A surface that mixes exposed aromatic rings with acidic side chains poses two chemical problems at once: a binder must cover the nonpolar groups without stripping water from charges it cannot pair. This was the setting for a nanobody (VHH) designed against a bacterial polymerase beta nucleotidyltransferase domain-containing protein.

Target sequence: MNERRKKPLKVSIELNNRKKLLNQELKRYIRLLTKHGSPEKLILFGTLAQGELHEWSDIDLVVVEKSDLPFYQRLRKIRELIQPQVGLDIVVYTPEEFDQLQARSPFFREEIITKGKIIYEQSK

Starting nanobody: QLQLVESGGGLVQAGGSMRLSCAASGTGTVLIMGWHRQAPGKQRELVAKIYKGSTSYDDSVKGRFTISRDNTKNTVYLQMNSLKVEDTAVYYCAALVLPRLRGDYWGQGTQVTVSS

Predicted starting complex, target first:
């Protein structure tokens, strides 16, 4: 993606269009994930969560959900369900795995817990 | 089984520059990479980290250090300019690998010594 052909105003319009596309995709993911599963929590992280949007920004998402599947099969199942139309990095942790990473990983705490945004949370 | 191999440390005069490298190899998806440092008698502290194009720096190194990542080599770099004696420490490469539950992975560390 190369923006050299566009004026400063055109770059601003392109960023606004990207923001709309990412928000539409994110809303679709929330709907599909909550309809076909029982996630406890969805956390947005990365550039979109930090407001550092670029015209080619992607969605970075953590799903916290009980599962009996091995880690990679959870990822495969979710990607097949949602069929993302933008760049998407998604990971699925069980609540126990999420708690372990929160306790053991400074990178996880800062990037996911502190800088991330909870975009869906199951009622108590 | 992720391995992190640091290189590039050594001795440098204050005001000088040095570049550290850290290559990640093994299984797993490396999400976040970065550098921590530990000076004698101090706790390990975050220096810089990178996730895709998003970077974050400790205030003490902003404007002097630059972190970058080569996505094709799964390698992170720390360019350190205007080095101060206070930057003397063992520098550790670290990575968060998404399928792993044991916390961040760490390299063995490389010594950076800044002489006045």
């Amino acid at each position: 993606m190369n923006e050299r052909r566009k004026k400063p105003l055109k770059v601003s319009i392109e960023l606004n269009n990207r923001k709309k596309l990412l928000n539409q995709e994110l809303k679709r993911y929330i709907r599909l994930l909550t309809k076909h599963g029982s996630p406890e929590k969805l956390i947005l992280f990365g550039t979109l969560a930090q407001g550092e949007l670029h015209e080619w920004s992607d969605i970075d998402l953590v799903v916290v959900e009980k599962s009996d599947l091995p880690f990679y099969q959870r990822l495969r199942k979710i990607r097949e369900l949602i069929q993302p139309q933008v760049g998407l990095d998604i990971v699925v942790y069980t609540p126990e795995e999420f708690d372990q990473l929160q306790a053991r990983s400074p990178f996880f705490r800062e990037e996911i817990i502190t800088k991330g945004k909870i975009i869906y949370e199951q009622s108590k | 089984q992720l391995q992190l191999v640091e290189s590039g440390g050594g001795l440098v005069q204050a005001g000088g520059s040095m570049r550290l490298s850290c290559a990640a190899s093994g299984t797993g998806t490396v999400l976040i990479m970065g550098w921590h440092r530990q000076a004698p008698g101090k706790q390990r502290e975050l220096v810089a980290k990178i996730y895709k194009g998003s970077t974050s720096y400790d205030d003490s190194v902003k404007g002097r250090f630059t972190i970058s990542r080569d996505n094709t080599k799964n390698t992170v770099y720390l360019q350190m300019n205007s080095l101060k004696v206070e930057d003397t420490a063992v520098y550790y490469c670290a990575a968060l690998v998404l399928p792993r539950l044991r916390g961040d992975y760490w390299g063995q560390g490389t010594q950076v010594t800044v002489s006045s």

All structures and outcomes were computed, not measured, with each effect judged by comparing predicted interfaces. Each candidate was made from the best design so far, called the baseline. Numbering is sequential along each chain and follows no antibody scheme.

## Candidate 1: L98I and D104W

With L98I and D104W, both in the binder's CDR3 loop, the design ranked lower than the start. One mutation moved a side-chain branch closer to the backbone, and the other replaced a small acid with a large aromatic group. Neither design could be placed reliably on the target, so contacts offered no explanation. The start remained the baseline.

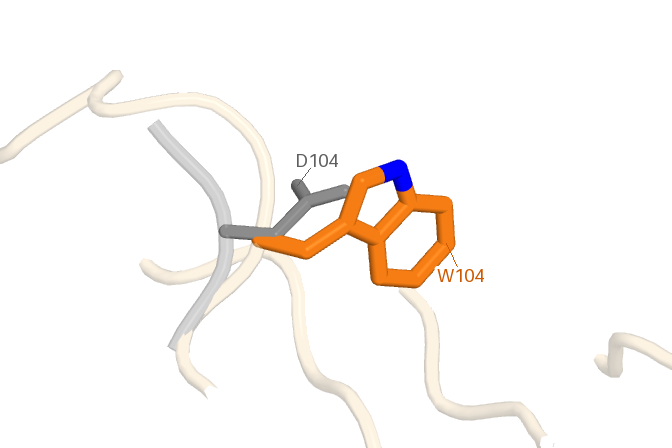
D104W, with the old binder laid onto the new pose, the old side chain gray and the new one orange; target residues, blue in close-ups, were too distant to draw. Throughout, dashed lines are the polar contacts of just the one model drawn; the discussion ignores those that don't recur across predictions.

## Candidate 2: L98G

The CDR3 mutation L98G was predicted to weaken binding and was dropped. Glycine removed a nonpolar side chain and allowed the backbone more freedom. Either could have been costly, but the binding geometry was still too uncertain to tell.

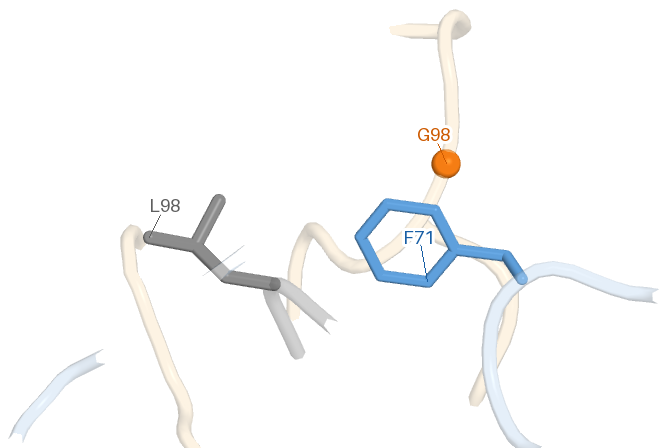
L98G near target F71, with the old binder laid onto the new pose.

## Candidate 3: L96F and R100G

When L96F and R100G were made together in CDR3, predicted affinity rose, and this candidate became the baseline. The nanobody now took up a well-defined position. Its F96 lay against target L101, S105, F107 and F108, a largely nonpolar patch suited to an aromatic ring, while G100 grazed target Y93 and L101. Adding the ring, removing the long, charged arginine, or both could have been responsible.

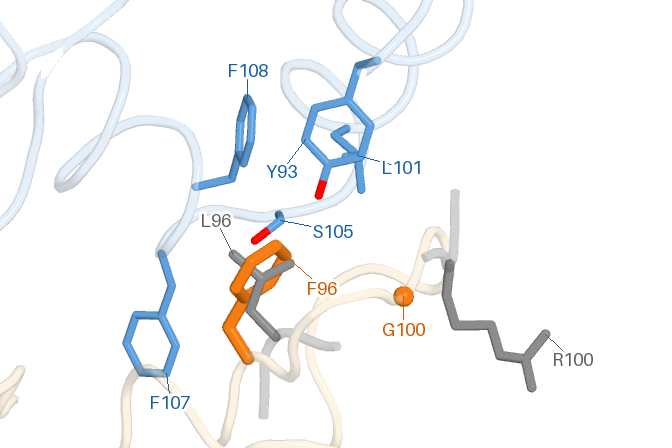
L96F and R100G with target Y93, L101, S105, F107 and F108.

## Candidate 4: G100S

G100S, in CDR3, was predicted to stabilize the complex and was carried forward. The serine itself only brushed target L101, but the backbone of the neighboring binder residue, P99, gained a hydrogen bond to target Y93. Serine is less flexible than glycine, so the benefit may have come through the shape of the loop.

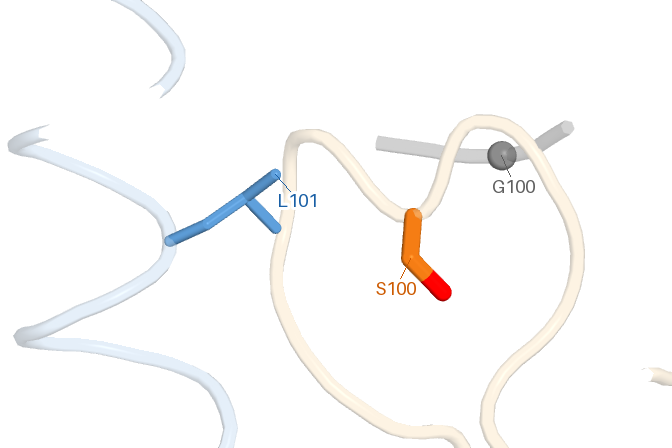
G100S beside target L101.

## Candidate 5: G28F, Y51K and F96I

Combining G28F in CDR1, Y51K in CDR2 and F96I in CDR3 made predicted affinity fall sharply. In the baseline, binder Y51 rested on target F45, G46 and D60 and hydrogen-bonded to D60, binder F96 met target S105, F107 and F108, and binder G28 had no consistent partner. The candidate gave up two contacting rings and had no reliable placement, though the blame could not be divided among its mutations. None was kept.

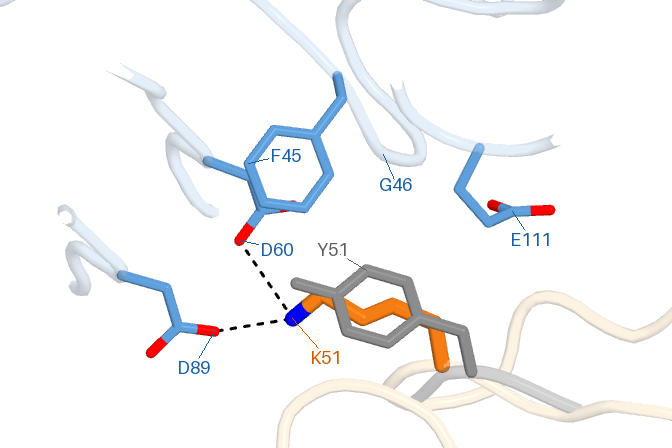
Y51K with target F45, G46, D60, D89 and E111.

## Candidate 6: Y51E

With Y51E alone in CDR2, the modelled interaction got much weaker. The binder lost the ring that had covered target F45 and G46, and its position became uncertain. In the old arrangement, glutamate would have brought a negative charge up to target D60, where tyrosine had supplied a hydrogen bond, so repulsion was a plausible contributor. The baseline stood.

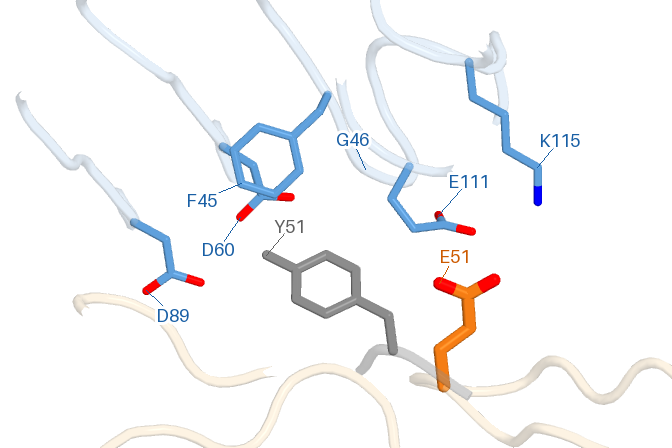
Y51E with target F45, G46, D60, D89, E111 and K115.

## Candidate 7: A94V, P99W and D104M

Three CDR3 mutations, A94V, P99W and D104M, together ranked lower and were set aside. Binder V94 still touched target F107, and W99 reached target L75 as well as F71. The backbone hydrogen bond to target Y93 moved from binder position 99 to L98. Binder M104 stayed against target S105 and F107 but lacked the aspartate's hydrogen bonds to S105 and the F107 backbone. That loss may have outweighed the added nonpolar contact, although it was not tested separately.

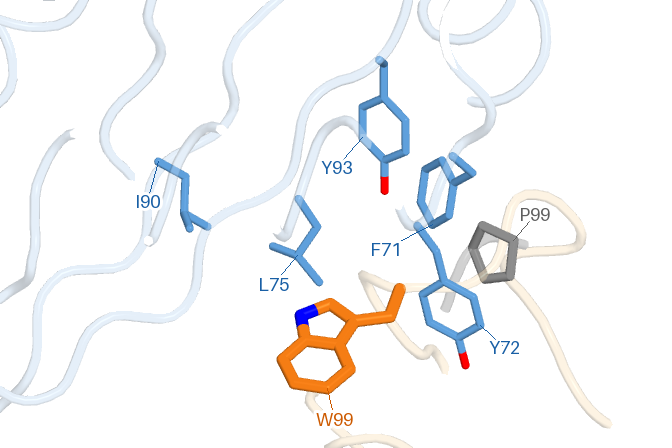
P99W with target F71, Y72, L75, I90 and Y93.

## Candidate 8: G34L

G34L, in CDR1, was predicted to destabilize the complex severely. The glycine had made only glancing contact with target F107, yet with leucine there the nanobody no longer docked in a dependable way. A residue can matter for the room it leaves, and leucine may have disturbed the fit around the target ring. Glycine was retained.

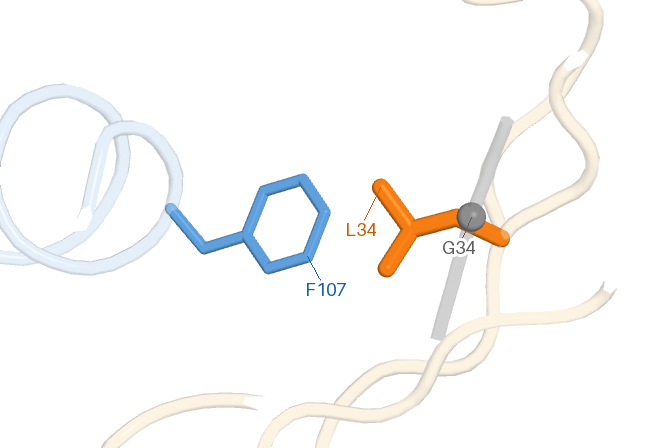
G34L beside target F107.

## Candidate 9: I32Y and A95D

After I32Y in CDR1 and A95D in CDR3, predicted affinity fell steeply, and both were discarded. Binder I32 had leaned on target F107 and E111, while A95 had lightly touched F107. A bulkier ring and a new charge near this phenylalanine could each have been disruptive, but there was no trustworthy arrangement in which to examine them.

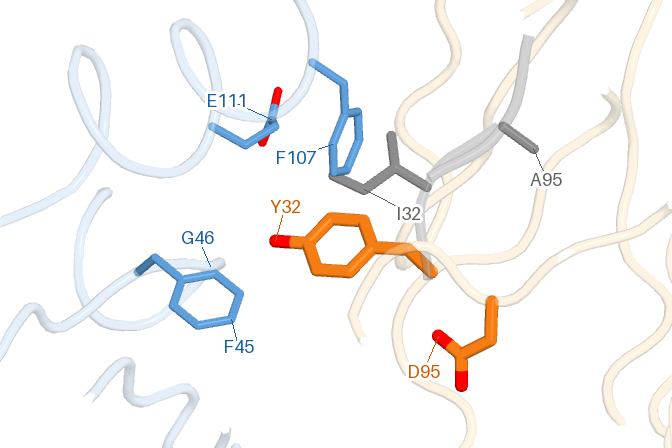
I32Y and A95D with target F45, G46, F107 and E111.

## Candidate 10: S100V

The CDR3 mutation S100V ranked far lower than the baseline and was not kept. The serine's faint contact with target L101 did not explain so large an effect, and the variant's placement was uncertain. Valine branches next to the backbone, so it may have resisted a loop shape open to both glycine and serine.

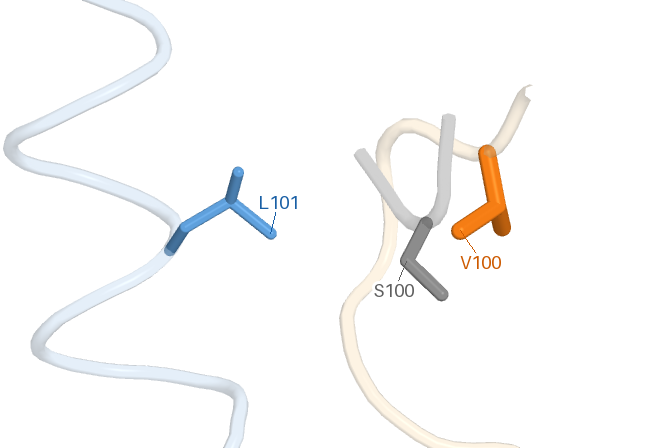
S100V near target L101, with the variant laid onto the earlier design's pose.

## Candidate 11: G34F

G34F, in CDR1, was predicted to weaken binding. The new ring settled against target F107, and other contacts appeared, including a salt bridge from binder K52 to target D58. However, binder I32 and K49 both lost their packing against F107, and K49 also left target E110. The ring seemed to displace existing partners, so the baseline's glycine may have let them fit, and it stayed. Since the smaller leucine had fared worse, size alone did not explain this position.

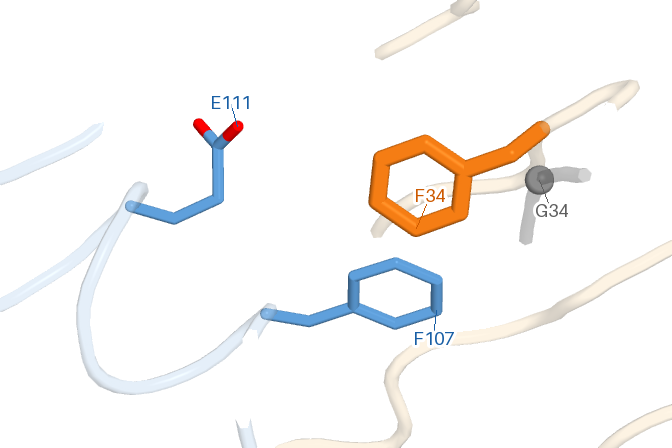
G34F with target F107 and E111.

## Candidate 12: S56D, F96I and P99F

With S56D in CDR2 and F96I and P99F in CDR3, the modelled interaction became far weaker. Binder S56 had only skimmed target K115, whereas F96 had covered target F107 and F108, and P99 had met target F71 while hydrogen-bonding through its backbone to Y93. Losing the aromatic ring at 96 or the rigidity of proline may have unsettled CDR3, but the uncertain docking left the cause open. The baseline was unchanged.

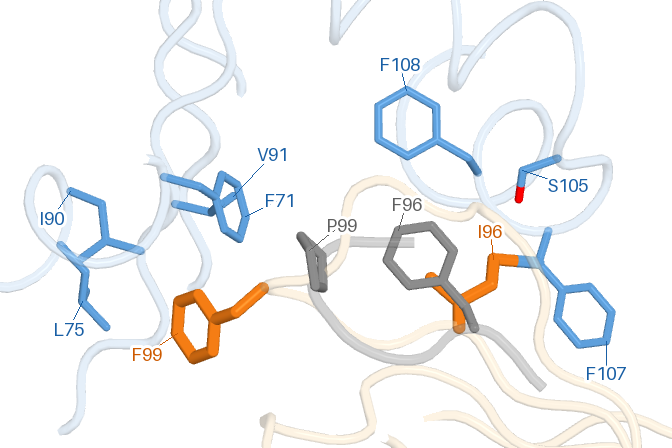
F96I and P99F with target F71, L75, I90, V91, S105, F107 and F108.

## Candidate 13: L101K

L101K, in the binder's CDR3, lowered predicted affinity and was rejected. The leucine had lain against target Y93 and E97, with a backbone hydrogen bond to target R104. Lysine formed a salt bridge with E97 but also approached the positive charge of target R74, and binder P99 lost its hydrogen bond to Y93. The new ion pair apparently did not repay the repulsion and lost contacts.

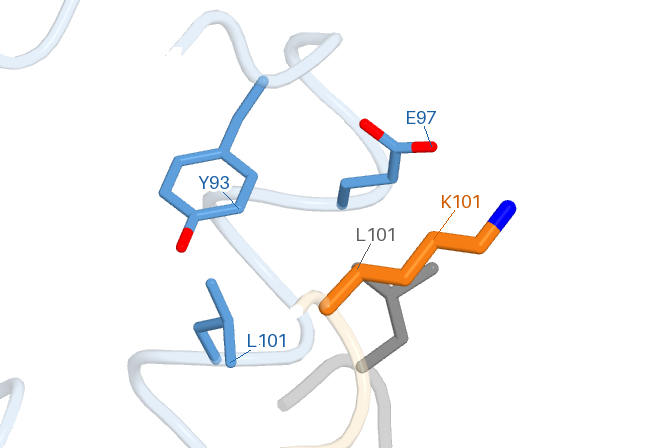
Binder mutation L101K with target Y93, E97 and L101.

## Candidate 14: Y51W, L98I and G103A

Y51W in CDR2, joined by L98I and G103A in CDR3, was predicted to weaken binding greatly, and none was adopted. Tryptophan kept the tyrosine's packing partners and added target E111, but made no hydrogen bond to target D60. Binder I98 lost the leucine's contact with target V91, while position 103 remained marginal. Binder P99 also lost its bond to target Y93. With losses in two loops, no single mutation could be held responsible.

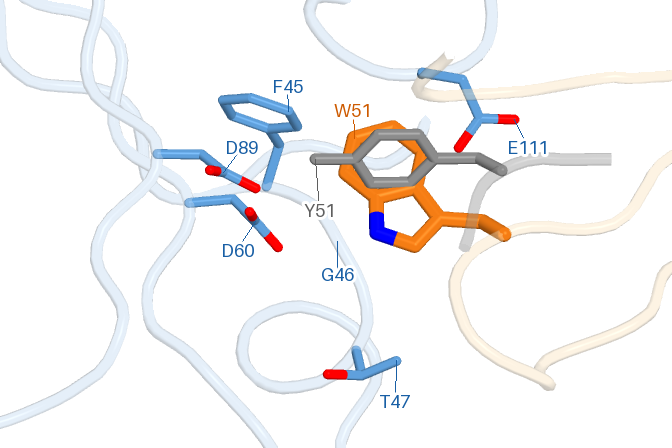
Y51W with target F45, G46, T47, D60, D89 and E111.

## Candidate 15: F96V

On its own, F96V in CDR3 ranked lower. Phenylalanine had spanned target S105, F107 and F108, whereas valine reached only F107. A few packing contacts formed elsewhere, but hydrogen bonds disappeared between binder P99 and target Y93, and between binder D104 and the target F107 backbone. This suggested that the ring both covered the patch and helped position its own loop. F96 was retained.

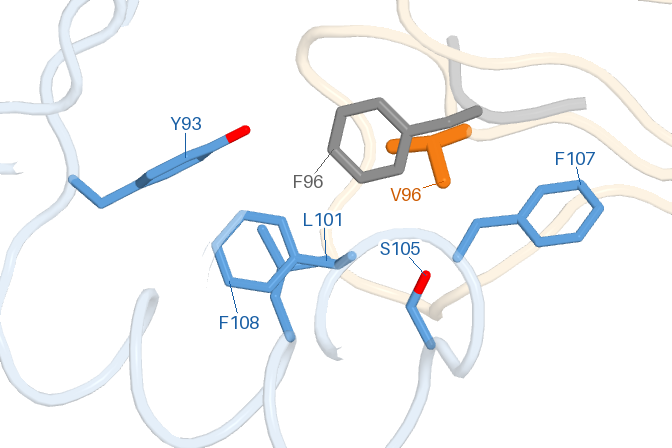
F96V with target Y93, L101, S105, F107 and F108.

## Candidate 16: Y51K and F96V

Pairing Y51K in CDR2 with F96V in CDR3 was predicted to destabilize the complex greatly, so the baseline held. F96V alone had been less costly and had kept a defined binding position, which this candidate lacked, so the extra damage pointed to the lysine. Its charge might have seemed a match for target D60, but here it apparently could not replace the tyrosine's packing and hydrogen bond.

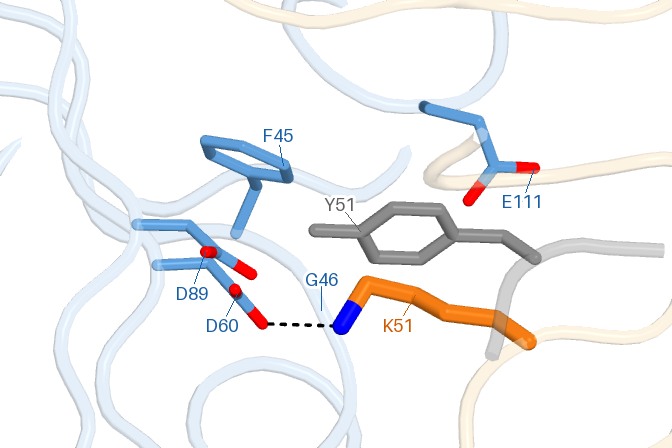
Y51K with target F45, G46, D60, D89 and E111.

## Candidate 17: I32M, S100G and G103T

I32M in CDR1, with S100G and G103T in CDR3, was predicted to strengthen binding, and all three were carried forward. The nanobody shifted on the target. Its T103 now pressed against target L101, where glycine had only grazed target R104 and S105, and its G100 backbone hydrogen-bonded to target Y93. Binder M32 touched target F107 and E111 more lightly than isoleucine had, and binder L31 met target F45 as Y51 left it. Although glycine had earlier ranked below serine at position 100, it may have suited this new arrangement, or the other mutations may have offset its cost.

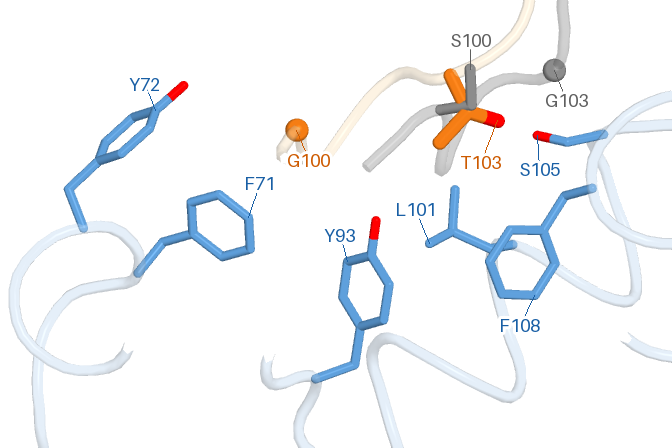
G103T and S100G with target F71, Y72, Y93, L101, S105 and F108, the old binder laid onto the new pose.

## Candidate 18: L31F and Y51I

With L31F in CDR1 and Y51I in CDR2, the modelled interaction got stronger, giving a new baseline. Binder L31 had contacted target F45 and D89, while F31 covered F45, G46 and D60. Binder I51 kept only target T47, giving up the tyrosine's contacts with G46 and D60, hydrogen bond included. One loop's ring thus appeared to take over from another's, suggesting that covering this patch mattered more than that bond. Neither mutation was tested alone.

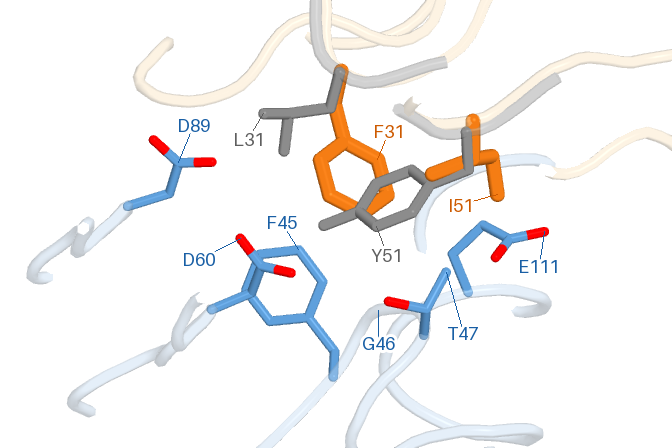
Y51I and L31F with target F45, G46, T47, D60, D89 and E111.

## Candidate 19: A94W, A95M and T103F

The CDR3 mutations A94W, A95M and T103F sent predicted affinity sharply down and were not kept. Binder A94 had sat against target F107, with A95 just in reach of it, and T103 now lay loosely beside target Y93, L101, S105 and F108. Enlarging all three may have overcrowded the region, though the candidate could not be placed well enough to show it.

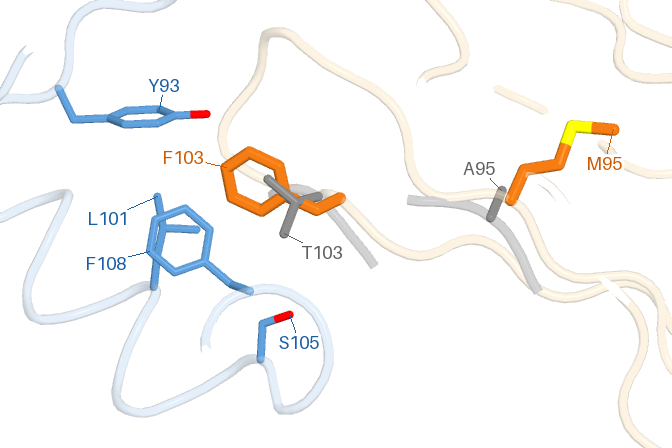
T103F and A95M with target Y93, L101, S105 and F108.

## The resulting design

Candidate 18 was the best overall and ranked far higher than the start, with a confidently predicted interface. It carried L31F, I32M, Y51I, L96F, R100G and G103T.

Final nanobody: QLQLVESGGGLVQAGGSMRLSCAASGTGTVFMMGWHRQAPGKQRELVAKIIKGSTSYDDSVKGRFTISRDNTKNTVYLQMNSLKVEDTAVYYCAAFVLPGLRTDYWGQGTQVTVSS

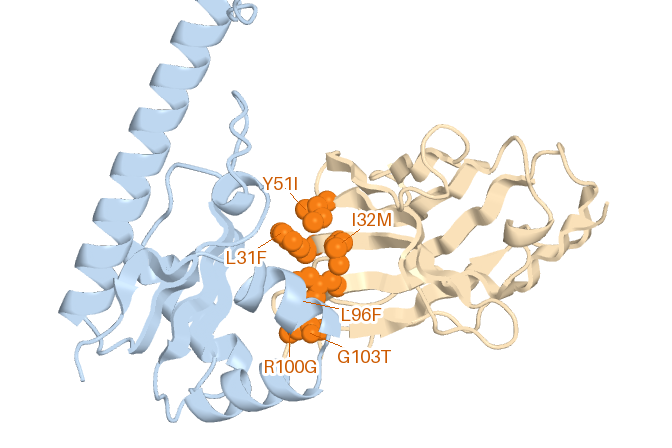
The whole final complex, with the target pale blue, the binder pale orange and the side chains that differ from the start as orange spheres.

The predictions favored a binder that surrounded target F107, here with M32, A94, F96, D104 and the framework residues H36 and W106. An aromatic ring suited binder position 96, where it also reached target F108, E111 and I112, and aspartate at 104 supplied a hydrogen bond to the F107 backbone. They also favored a ring over target F45, G46 and D60, finally provided by binder F31, with the nonpolar I51 beside it on target T47.

Along CDR3, the preferred residues were leucine at 98, proline at 99 and leucine at 101, which together covered target F45, F71, L75, V91 and Y93. Glycine or serine at binder position 100 was compatible with a hydrogen bond from the loop backbone to Y93. The target's acids were paired by lysines present from the start, binder K49 with target E111 and binder K52 with target D60 and D89.

The predictions disfavored a charge at binder position 51, lysine at 101, valine at 96 or 100, and leucine or phenylalanine in place of G34. Larger residues at 94 and 95 also fared poorly, although they were tried only alongside other mutations.